Student: What surface does this minibinder cover on its target, an outer membrane protein beta-barrel domain-containing protein from Flavobacteriales?

Tutor: Its two helices lie across a largely hydrophobic stretch of beta strands. All structures and binding effects here are computed, not measured.

Student: The target sequence is MKKIILTVAAVFAFGIANAQEGQFKIGAHVGLPMGDIKDAFSLNVGADVAYLWEIDEQFKVGATTGYTTFLGKTSTTDLGPFGSIEVKTDPIGFLPLAGTAQYTIAEDFFIGADLGYAIYVGKGTSDGGVYYQPKFGYQTDKFEVFAGYKGISRDGGSISSLNLGFNYKL

The 69-residue starting binder is DNSEERRKMLLRIFLAIFYFVKQKLLDLIEEVDNSGMSDEDKAEEKGIINTAIAMVDMMIEVVEEELAQ

Folding the sequences together gives this model.
């Protein structure tokens, strides 16, 4: 949906126009596929890049992107007396383009969320989806860790995972 | 008031979430070991899962260090 892409672009442009000093974050995440996809996918992994501007002492907004992939399960299908075959589900990858916001609820803790669109990256043709990730984290001046619930909502169902991540602050 | 006790309680909750995820990754290693995959495919899958476990272990260590002050 183009409205979400426009919203992300507006948040990014607003941040650039109003902030002189932003902060990069770079890191990685791992996740446990949840819901309907957990029978087909075993693991979510990816990398994160974000740029955030401090609006006030507690509130930061910015943009985030990266790459995230859901690794397919491999299974053996028994054909009875004629042997067996190994079947591997292809991974499903996405490149999210999202706005991100963080609110510090205590000196070291924050709540946050990402909202945007995840572009499908992979074999064949598939749809992207609306990307969202509410999250909770702990931060210092140099790094953060977070737990989040990532969702990519598209026609025919949602792709979701329970994620943990680590970001260095640059 | 109770700000330091609240901080430690929240860190312990966060740590519990990390240990929960770590256990699920360990269960996944066992699932791969018990699968019918070739030895080469098993090693590749476990390599990725073990990398994820190492990331969670690093995050656990970071949180434990913050908890101990």
């Amino acid at each position: 949906m183009k409205k979400i892409i426009l919203t992300v672009a507006a948040v990014f442009a607003f941040g650039i126009a109003n902030a002189q000093e932003g902060q990069f974050k770079i890191g990685a995440h791992v996740g446990l596929p949840m819901g309907d996809i957990k029978d087909a996918f075993s693991l979510n992994v990816g990398a994160d890049v974000a740029y955030l501007w401090e609006i006030d002492e507690q509130f930061k907004v910015g943009a985030t992107t990266g790459y995230t992939t859901f690794l397919g399960k491999t299974s053996t299908t028994d054909l009875g007396p004629f042997g067996s075959i190994e079947v591997k589900t292809d991974p499903i990858g996405f490149l999210p383009l999202a706005g991100t916001a963080q609110y510090t609820i205590a000196e070291d803790f924050f709540i946050g969320a990402d909202l945007g669109y995840a572009i499908y990256v992979g074999k064949g043709t598939s749809d992207g989806g609306v990307y969202y990730q509410p999250k909770f984290g702990y931060q210092t001046d140099k790094f953060e860790v977070f737990a989040g619930y990532k969702g990519i909502s598209r026609d025919g169902g949602s792709i979701s995972s329970l994620n943990l991540g680590f970001n260095y602050k640059l | 008031d109770n700000s330091e006790e609240r901080r430690k309680m929240l860190l312990r909750i966060f740590l519990a979430i990390f240990y929960f995820v770590k256990q699920k990754l360990l269960d996944l290693i066992e699932e791969v070991d018990n699968s019918g995959m070739s030895d080469e495919d098993k090693a590749e899958e476990k390599g990725i899962i073990n990398t994820a476990i190492a990331m969670v272990d690093m995050m656990i260590e970071v949180v434990e260090e913050e908890l101990a002050q």

Does binding drop with isoleucine in place of its Arg7, leucine for Phe20, valine for Ile48 and aspartate for Glu66?

Tutor: Yes, predicted binding drops sharply. Originally, Arg7 forms a salt bridge with target Asp108, Phe20 and Ile48 meet target Leu162 and Leu71, and Glu66 hydrogen-bonds to target Tyr138. The mutant cannot be placed reliably, and no single swap can be blamed.

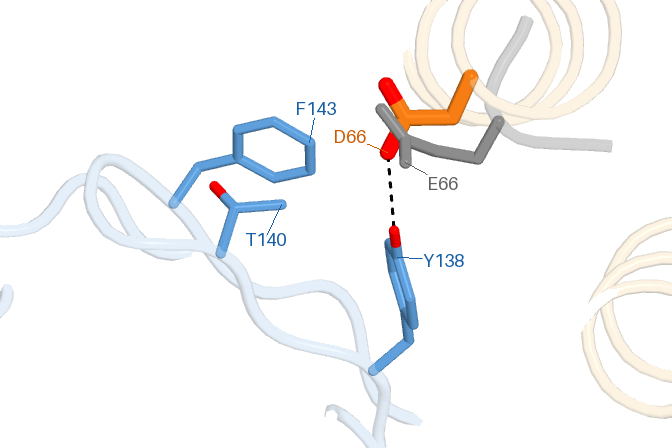
Aspartate (orange) replaces Glu66 (gray), with target Tyr138, Thr140 and Phe143 in blue. These views use one predicted model apiece and draw its polar contacts as dashes; only those that persist from model to model count as bonds in the text.

Student: Is binding tighter or looser with valine in place of Phe14, histidine for Gly36, valine for Met58 and isoleucine for Val62?

Tutor: Much looser, as modelled, with no dependable bound arrangement. Binder Phe14 spans target Phe136, Gly137, Val145 and Phe146. Valine may be too small for that patch, though the other swaps could contribute.

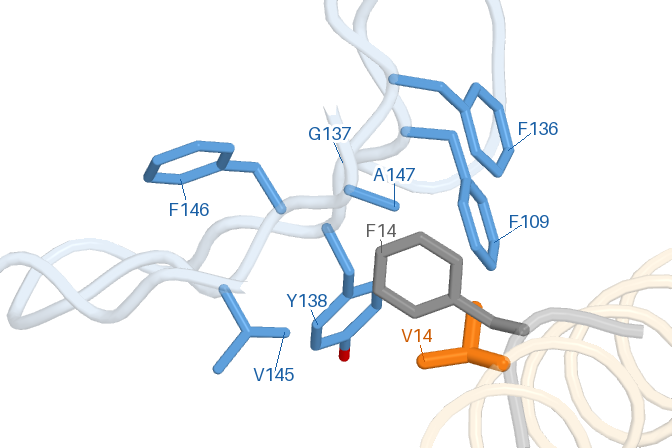
Valine replaces Phe14, with target Phe136, Gly137 and Val145.

Student: Is lysine in place of Leu25 likely to make the binder stickier?

Tutor: No, it is predicted to be less sticky. Lysine hydrogen-bonds to the backbone of target Gly31 and Ser42 and meets target Leu43, but binder positions 21 and 25 both leave target Leu32. The new bonds probably cannot repay that hydrophobic loss.

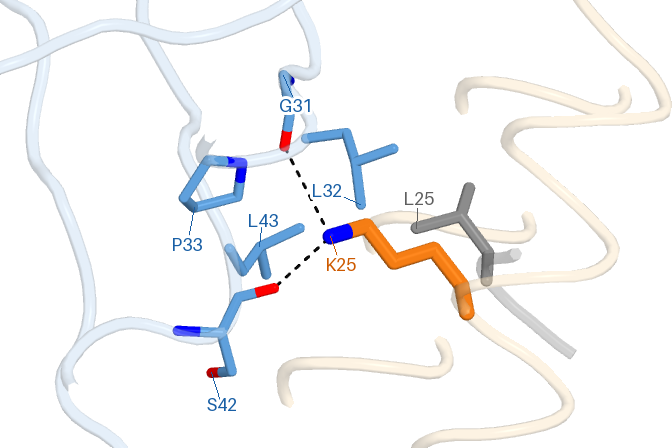
Lysine replaces Leu25, with target Gly31, Leu32 and Ser42.

Student: Does binding fall with aspartate in place of Glu45?

Tutor: No, predicted binding rises greatly. Glutamate only grazes target Lys88, whereas aspartate forms a salt bridge with it, perhaps because the shorter chain positions the charge better. This mutant replaces the start as the working design.

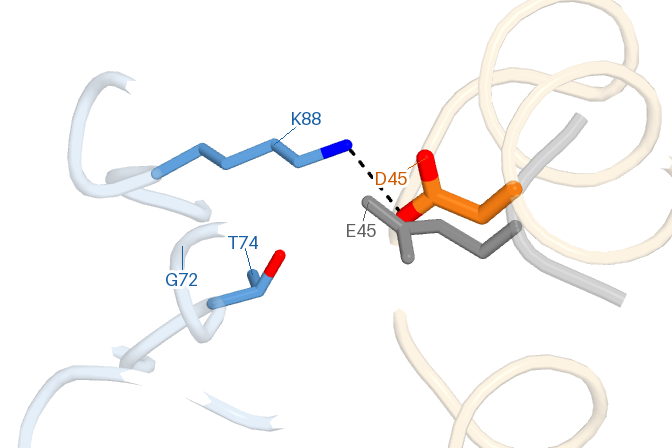
Aspartate replaces Glu45, with target Gly72, Thr74 and Lys88.

Student: Does histidine in place of Met55 tighten or loosen that design's hold?

Tutor: Neither; it is expected to bind about as well. Histidine keeps target Ala28 and Val30 and hydrogen-bonds to the former's backbone, but gives up target His29 and Gly165. The trade seems even, and methionine stays.

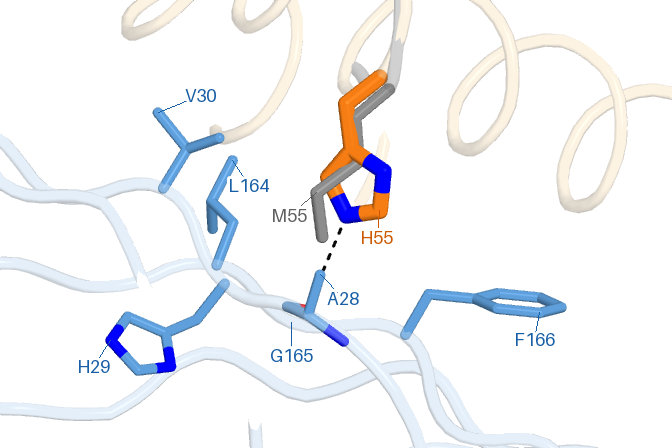
Histidine replaces Met55, with target Ala28, His29 and Val30.

Student: Is the binder stickier with lysine in place of Arg6 and leucines for Phe18 and Val62?

Tutor: No, the prediction is far less sticky. Binder position 18 loses target Val145, and the unchanged Phe14 loses target Phe109 and Gly137. Position 62 keeps its partners and position 6 has little contact to lose, so thinner packing along the first helix is a plausible cause.

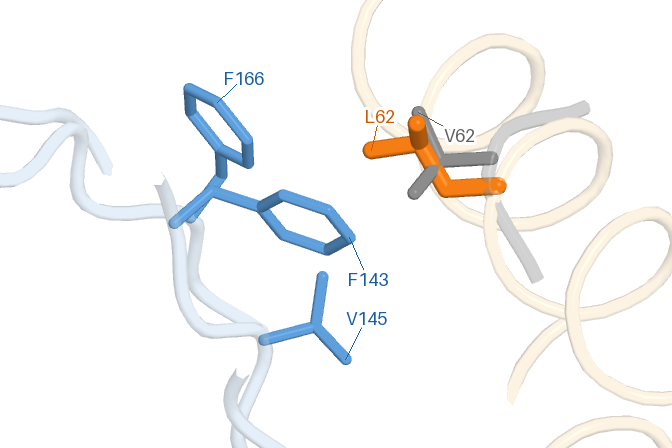
Leucine replaces Val62, with target Phe143, Val145 and Phe166.

Student: Does binding go down with glutamine in place of Ser35?

Tutor: Yes, computed binding goes down. This binder loop position goes from having no stable partner to touching target Thr74, so the contacts do not explain the loss.

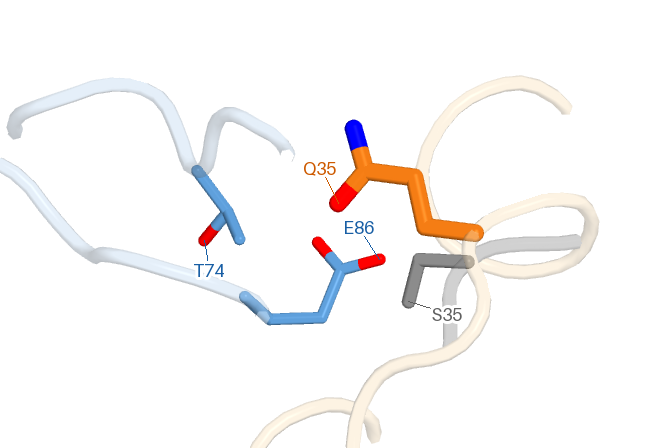
Glutamine replaces Ser35, with target Thr74 and Glu86.

Student: Is the hold tighter or looser with methionine in place of Phe14, leucine for Ile17 and histidine for Met55?

Tutor: Tighter, by prediction, and all three enter the working design. Flexible methionine keeps most of phenylalanine's patch, exchanging target Phe146 for Tyr138. Leucine settles against target Leu164, which isoleucine only brushes, and histidine again bonds to target Ala28. Since histidine alone is neutral, the gain may come from the other two or from the combination.

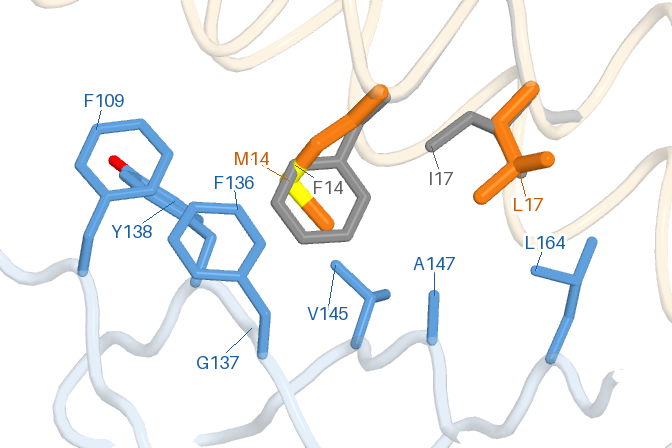
Methionine and leucine replace Phe14 and Ile17, with target Phe136, Tyr138 and Leu164.

Student: Do glycine in place of Leu10, asparagine for Arg12, alanine for Thr51 and phenylalanine for Met58 make it stickier?

Tutor: Yes, it is modelled as stickier, and all four carry forward. Phenylalanine meets target Phe166 as methionine does, possibly with better ring-to-ring packing. Glycine largely gives up target Phe109, and binder positions 12 and 51 have no lasting contact either way. No swap can be credited alone.

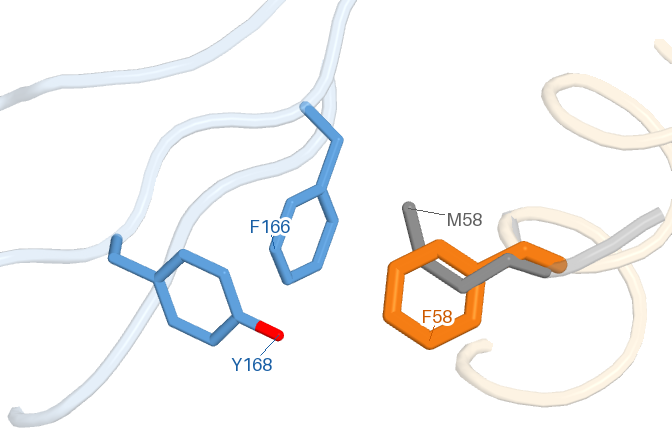
Phenylalanine replaces Met58, with target Phe166 and Tyr168.

Student: Does binding decline with leucine in place of Ile48?

Tutor: No, predicted binding stays level. These equally sized hydrophobic side chains both rest on target Leu71. The working design keeps isoleucine.

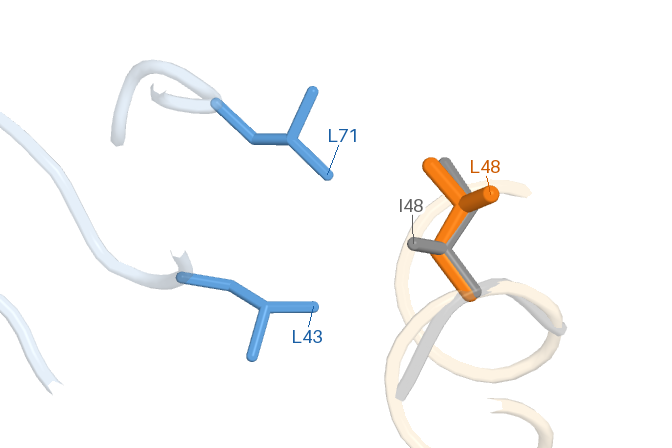
Leucine replaces Ile48, with target Leu43 and Leu71.

Student: Does asparagine in place of His55 give tighter or looser binding?

Tutor: Looser, as computed. Asparagine loses the backbone hydrogen bond to target Ala28 and the packing against target Ala28 and Val30. Polarity without enough reach or bulk seems insufficient here.

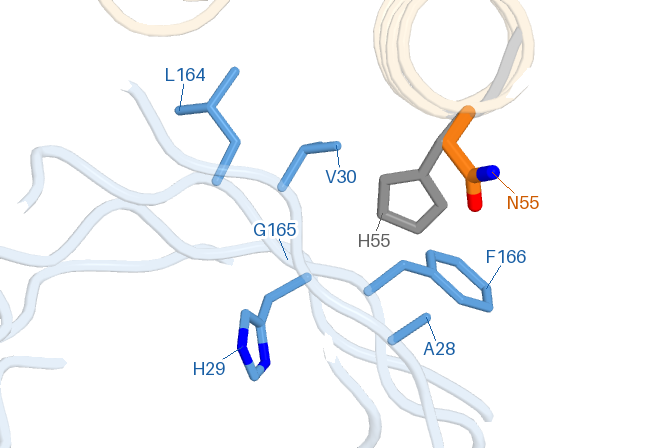
Asparagine replaces His55, with target Ala28 and Val30.

Student: Is it stickier with leucine in place of Met37, asparagine for Met59 and isoleucine for Glu66?

Tutor: No, it is expected to be less sticky. Leucine keeps target Thr74, but asparagine scarcely reaches target Val145, Leu164 and Gly165, which methionine covers. Isoleucine also cannot make glutamate's hydrogen bond to target Tyr138. Either loss could matter.

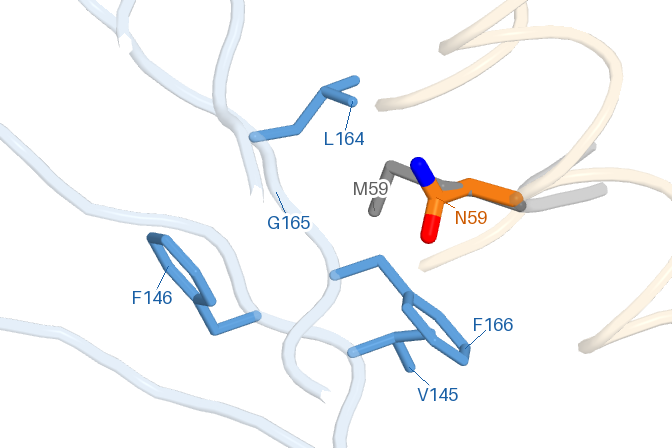
Asparagine replaces Met59, with target Val145, Leu164 and Gly165.

Student: Does binding weaken with lysine in place of Arg7?

Tutor: No, modelled binding holds steady. In the working design, arginine lies against target Glu107 and hydrogen-bonds to target Tyr138. Lysine, also long and positive, preserves both contacts. Arginine stays.

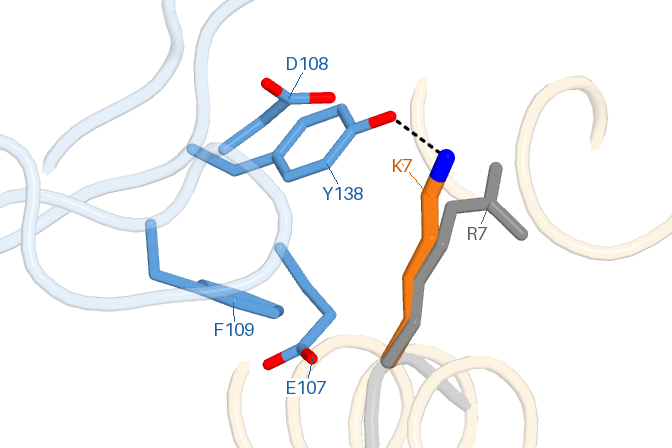
Lysine replaces Arg7, with target Glu107 and Tyr138.

Student: Is binding tighter or looser with isoleucine in place of Gly10, serine for Met14, leucine for Gly36 and glutamine for Met37?

Tutor: Far looser, by prediction, and the mutant's placement is uncertain. Small, polar serine probably cannot replace methionine across target Phe109, Phe136, Gly137 and Val145, but the accompanying swaps cloud that inference.

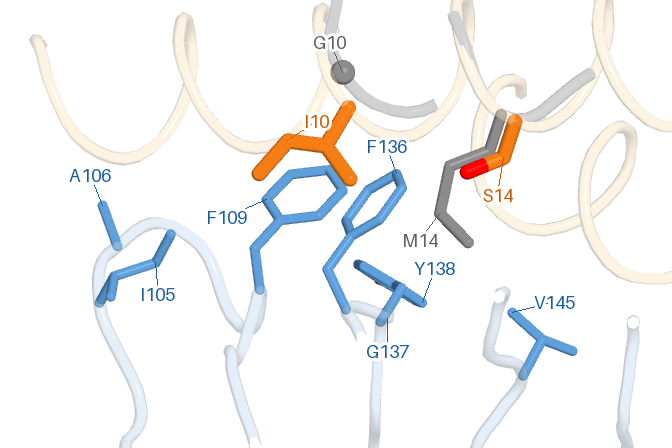
Serine and isoleucine replace Met14 and Gly10, overlaid on the earlier design's pose, with target Phe109, Phe136 and Val145.

Student: Do serine in place of Val56 and tyrosines for Met59 and Glu66 make it stickier?

Tutor: No, it is computed to be much less sticky. Both tyrosines find packing partners, but binder positions 17 and 56 lose target Leu164. Binder Tyr59 bonds to the backbone of target Ala28 while binder His55 loses that bond, suggesting that the bulky ring disturbs its neighbours.

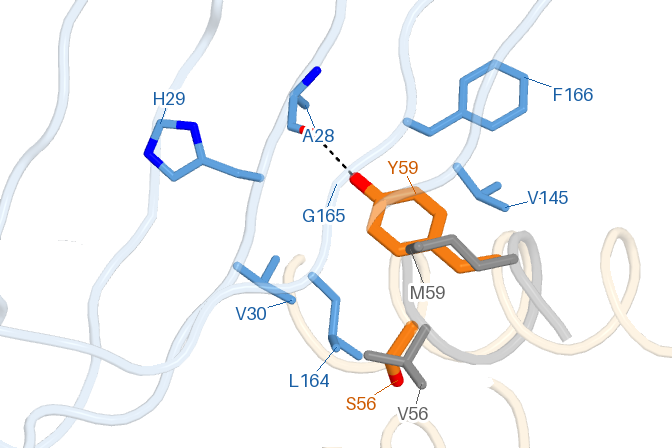
Tyrosine and serine replace Met59 and Val56, with target Ala28, Leu164 and Phe166.

Student: Does binding drop with tyrosine in place of His55?

Tutor: No, predicted binding is about level. Tyrosine keeps histidine's contacts and adds a backbone hydrogen bond to target Phe166, perhaps offset by binder Met59 leaving target Val145. Histidine stays.

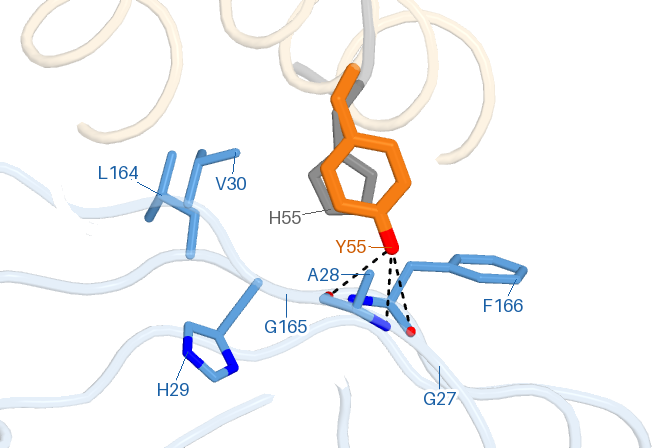
Tyrosine replaces His55, with target Ala28, Val30 and Phe166.

Student: Is the hold tighter or looser with glutamate in place of Arg7, valine for Leu11, methionine for Ile48 and leucine for Val62?

Tutor: Much looser, as modelled. Glutamate brings negative charge beside target Glu107 and Asp108, valine loses target Phe109, and binder Glu66 loses its hydrogen bond to target Tyr138. Binder positions 48 and 62 keep their partners. Repulsion and lost packing probably combine.

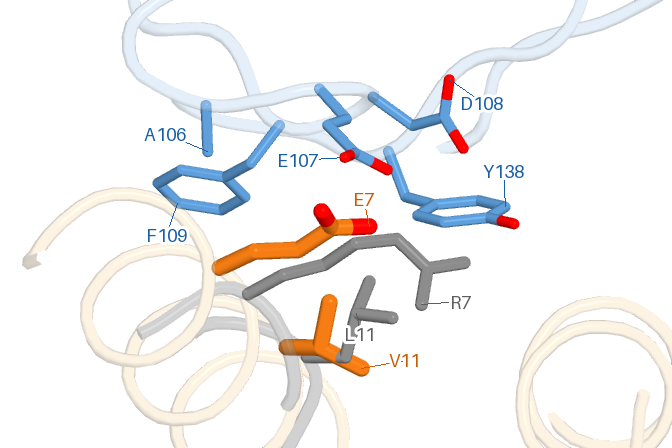
Glutamate and valine replace Arg7 and Leu11, with the old binder overlaid on the new pose beside target Glu107, Asp108 and Phe109.

Student: Which design is best overall?

Tutor: The working design, with Gly10, Asn12, Met14, Leu17, Asp45, Ala51, His55 and Phe58, is predicted to bind far better than the start, with a confidently modelled interface. Its sequence is DNSEERRKMGLNIMLALFYFVKQKLLDLIEEVDNSGMSDEDKAEDKGIINAAIAHVDFMIEVVEEELAQ

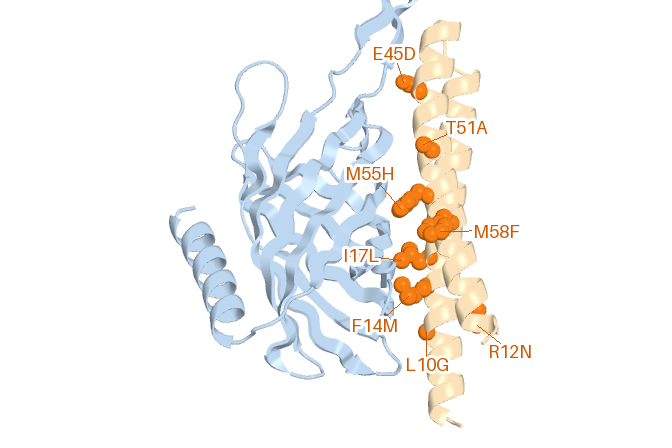
The final complex shows the target in pale blue, the binder in pale orange and side chains changed from the start as orange spheres.

Student: What does this target want from a binder?

Tutor: The predictions favor broad hydrophobic cover of its strands. Binder Leu11, Met14 and Phe18 cover the patch around target Phe109 and Val145, while binder Leu17, Val56 and Met59 gather on target Leu164. Binder Val21 and Leu25 hold target Leu32, and binder Phe58 and Val62 meet target Phe166.

Among polar binder residues, they favor aspartate at 45, the clearest single gain, although its salt bridge is not evident in the final model. They also suit a positive side chain at 7 and glutamate at 66, both bonding to target Tyr138. Binder position 55 accepts methionine, histidine or tyrosine, and 48 takes isoleucine or leucine.

They disfavor lysine at 25, glutamine at 35 and asparagine at 55. Combined swaps warn, less certainly, against small or polar residues at 14, 56 and 59, and against negative charge beside the target's acidic loop. An added hydrogen bond does not guarantee a predicted gain, especially when it costs hydrophobic packing.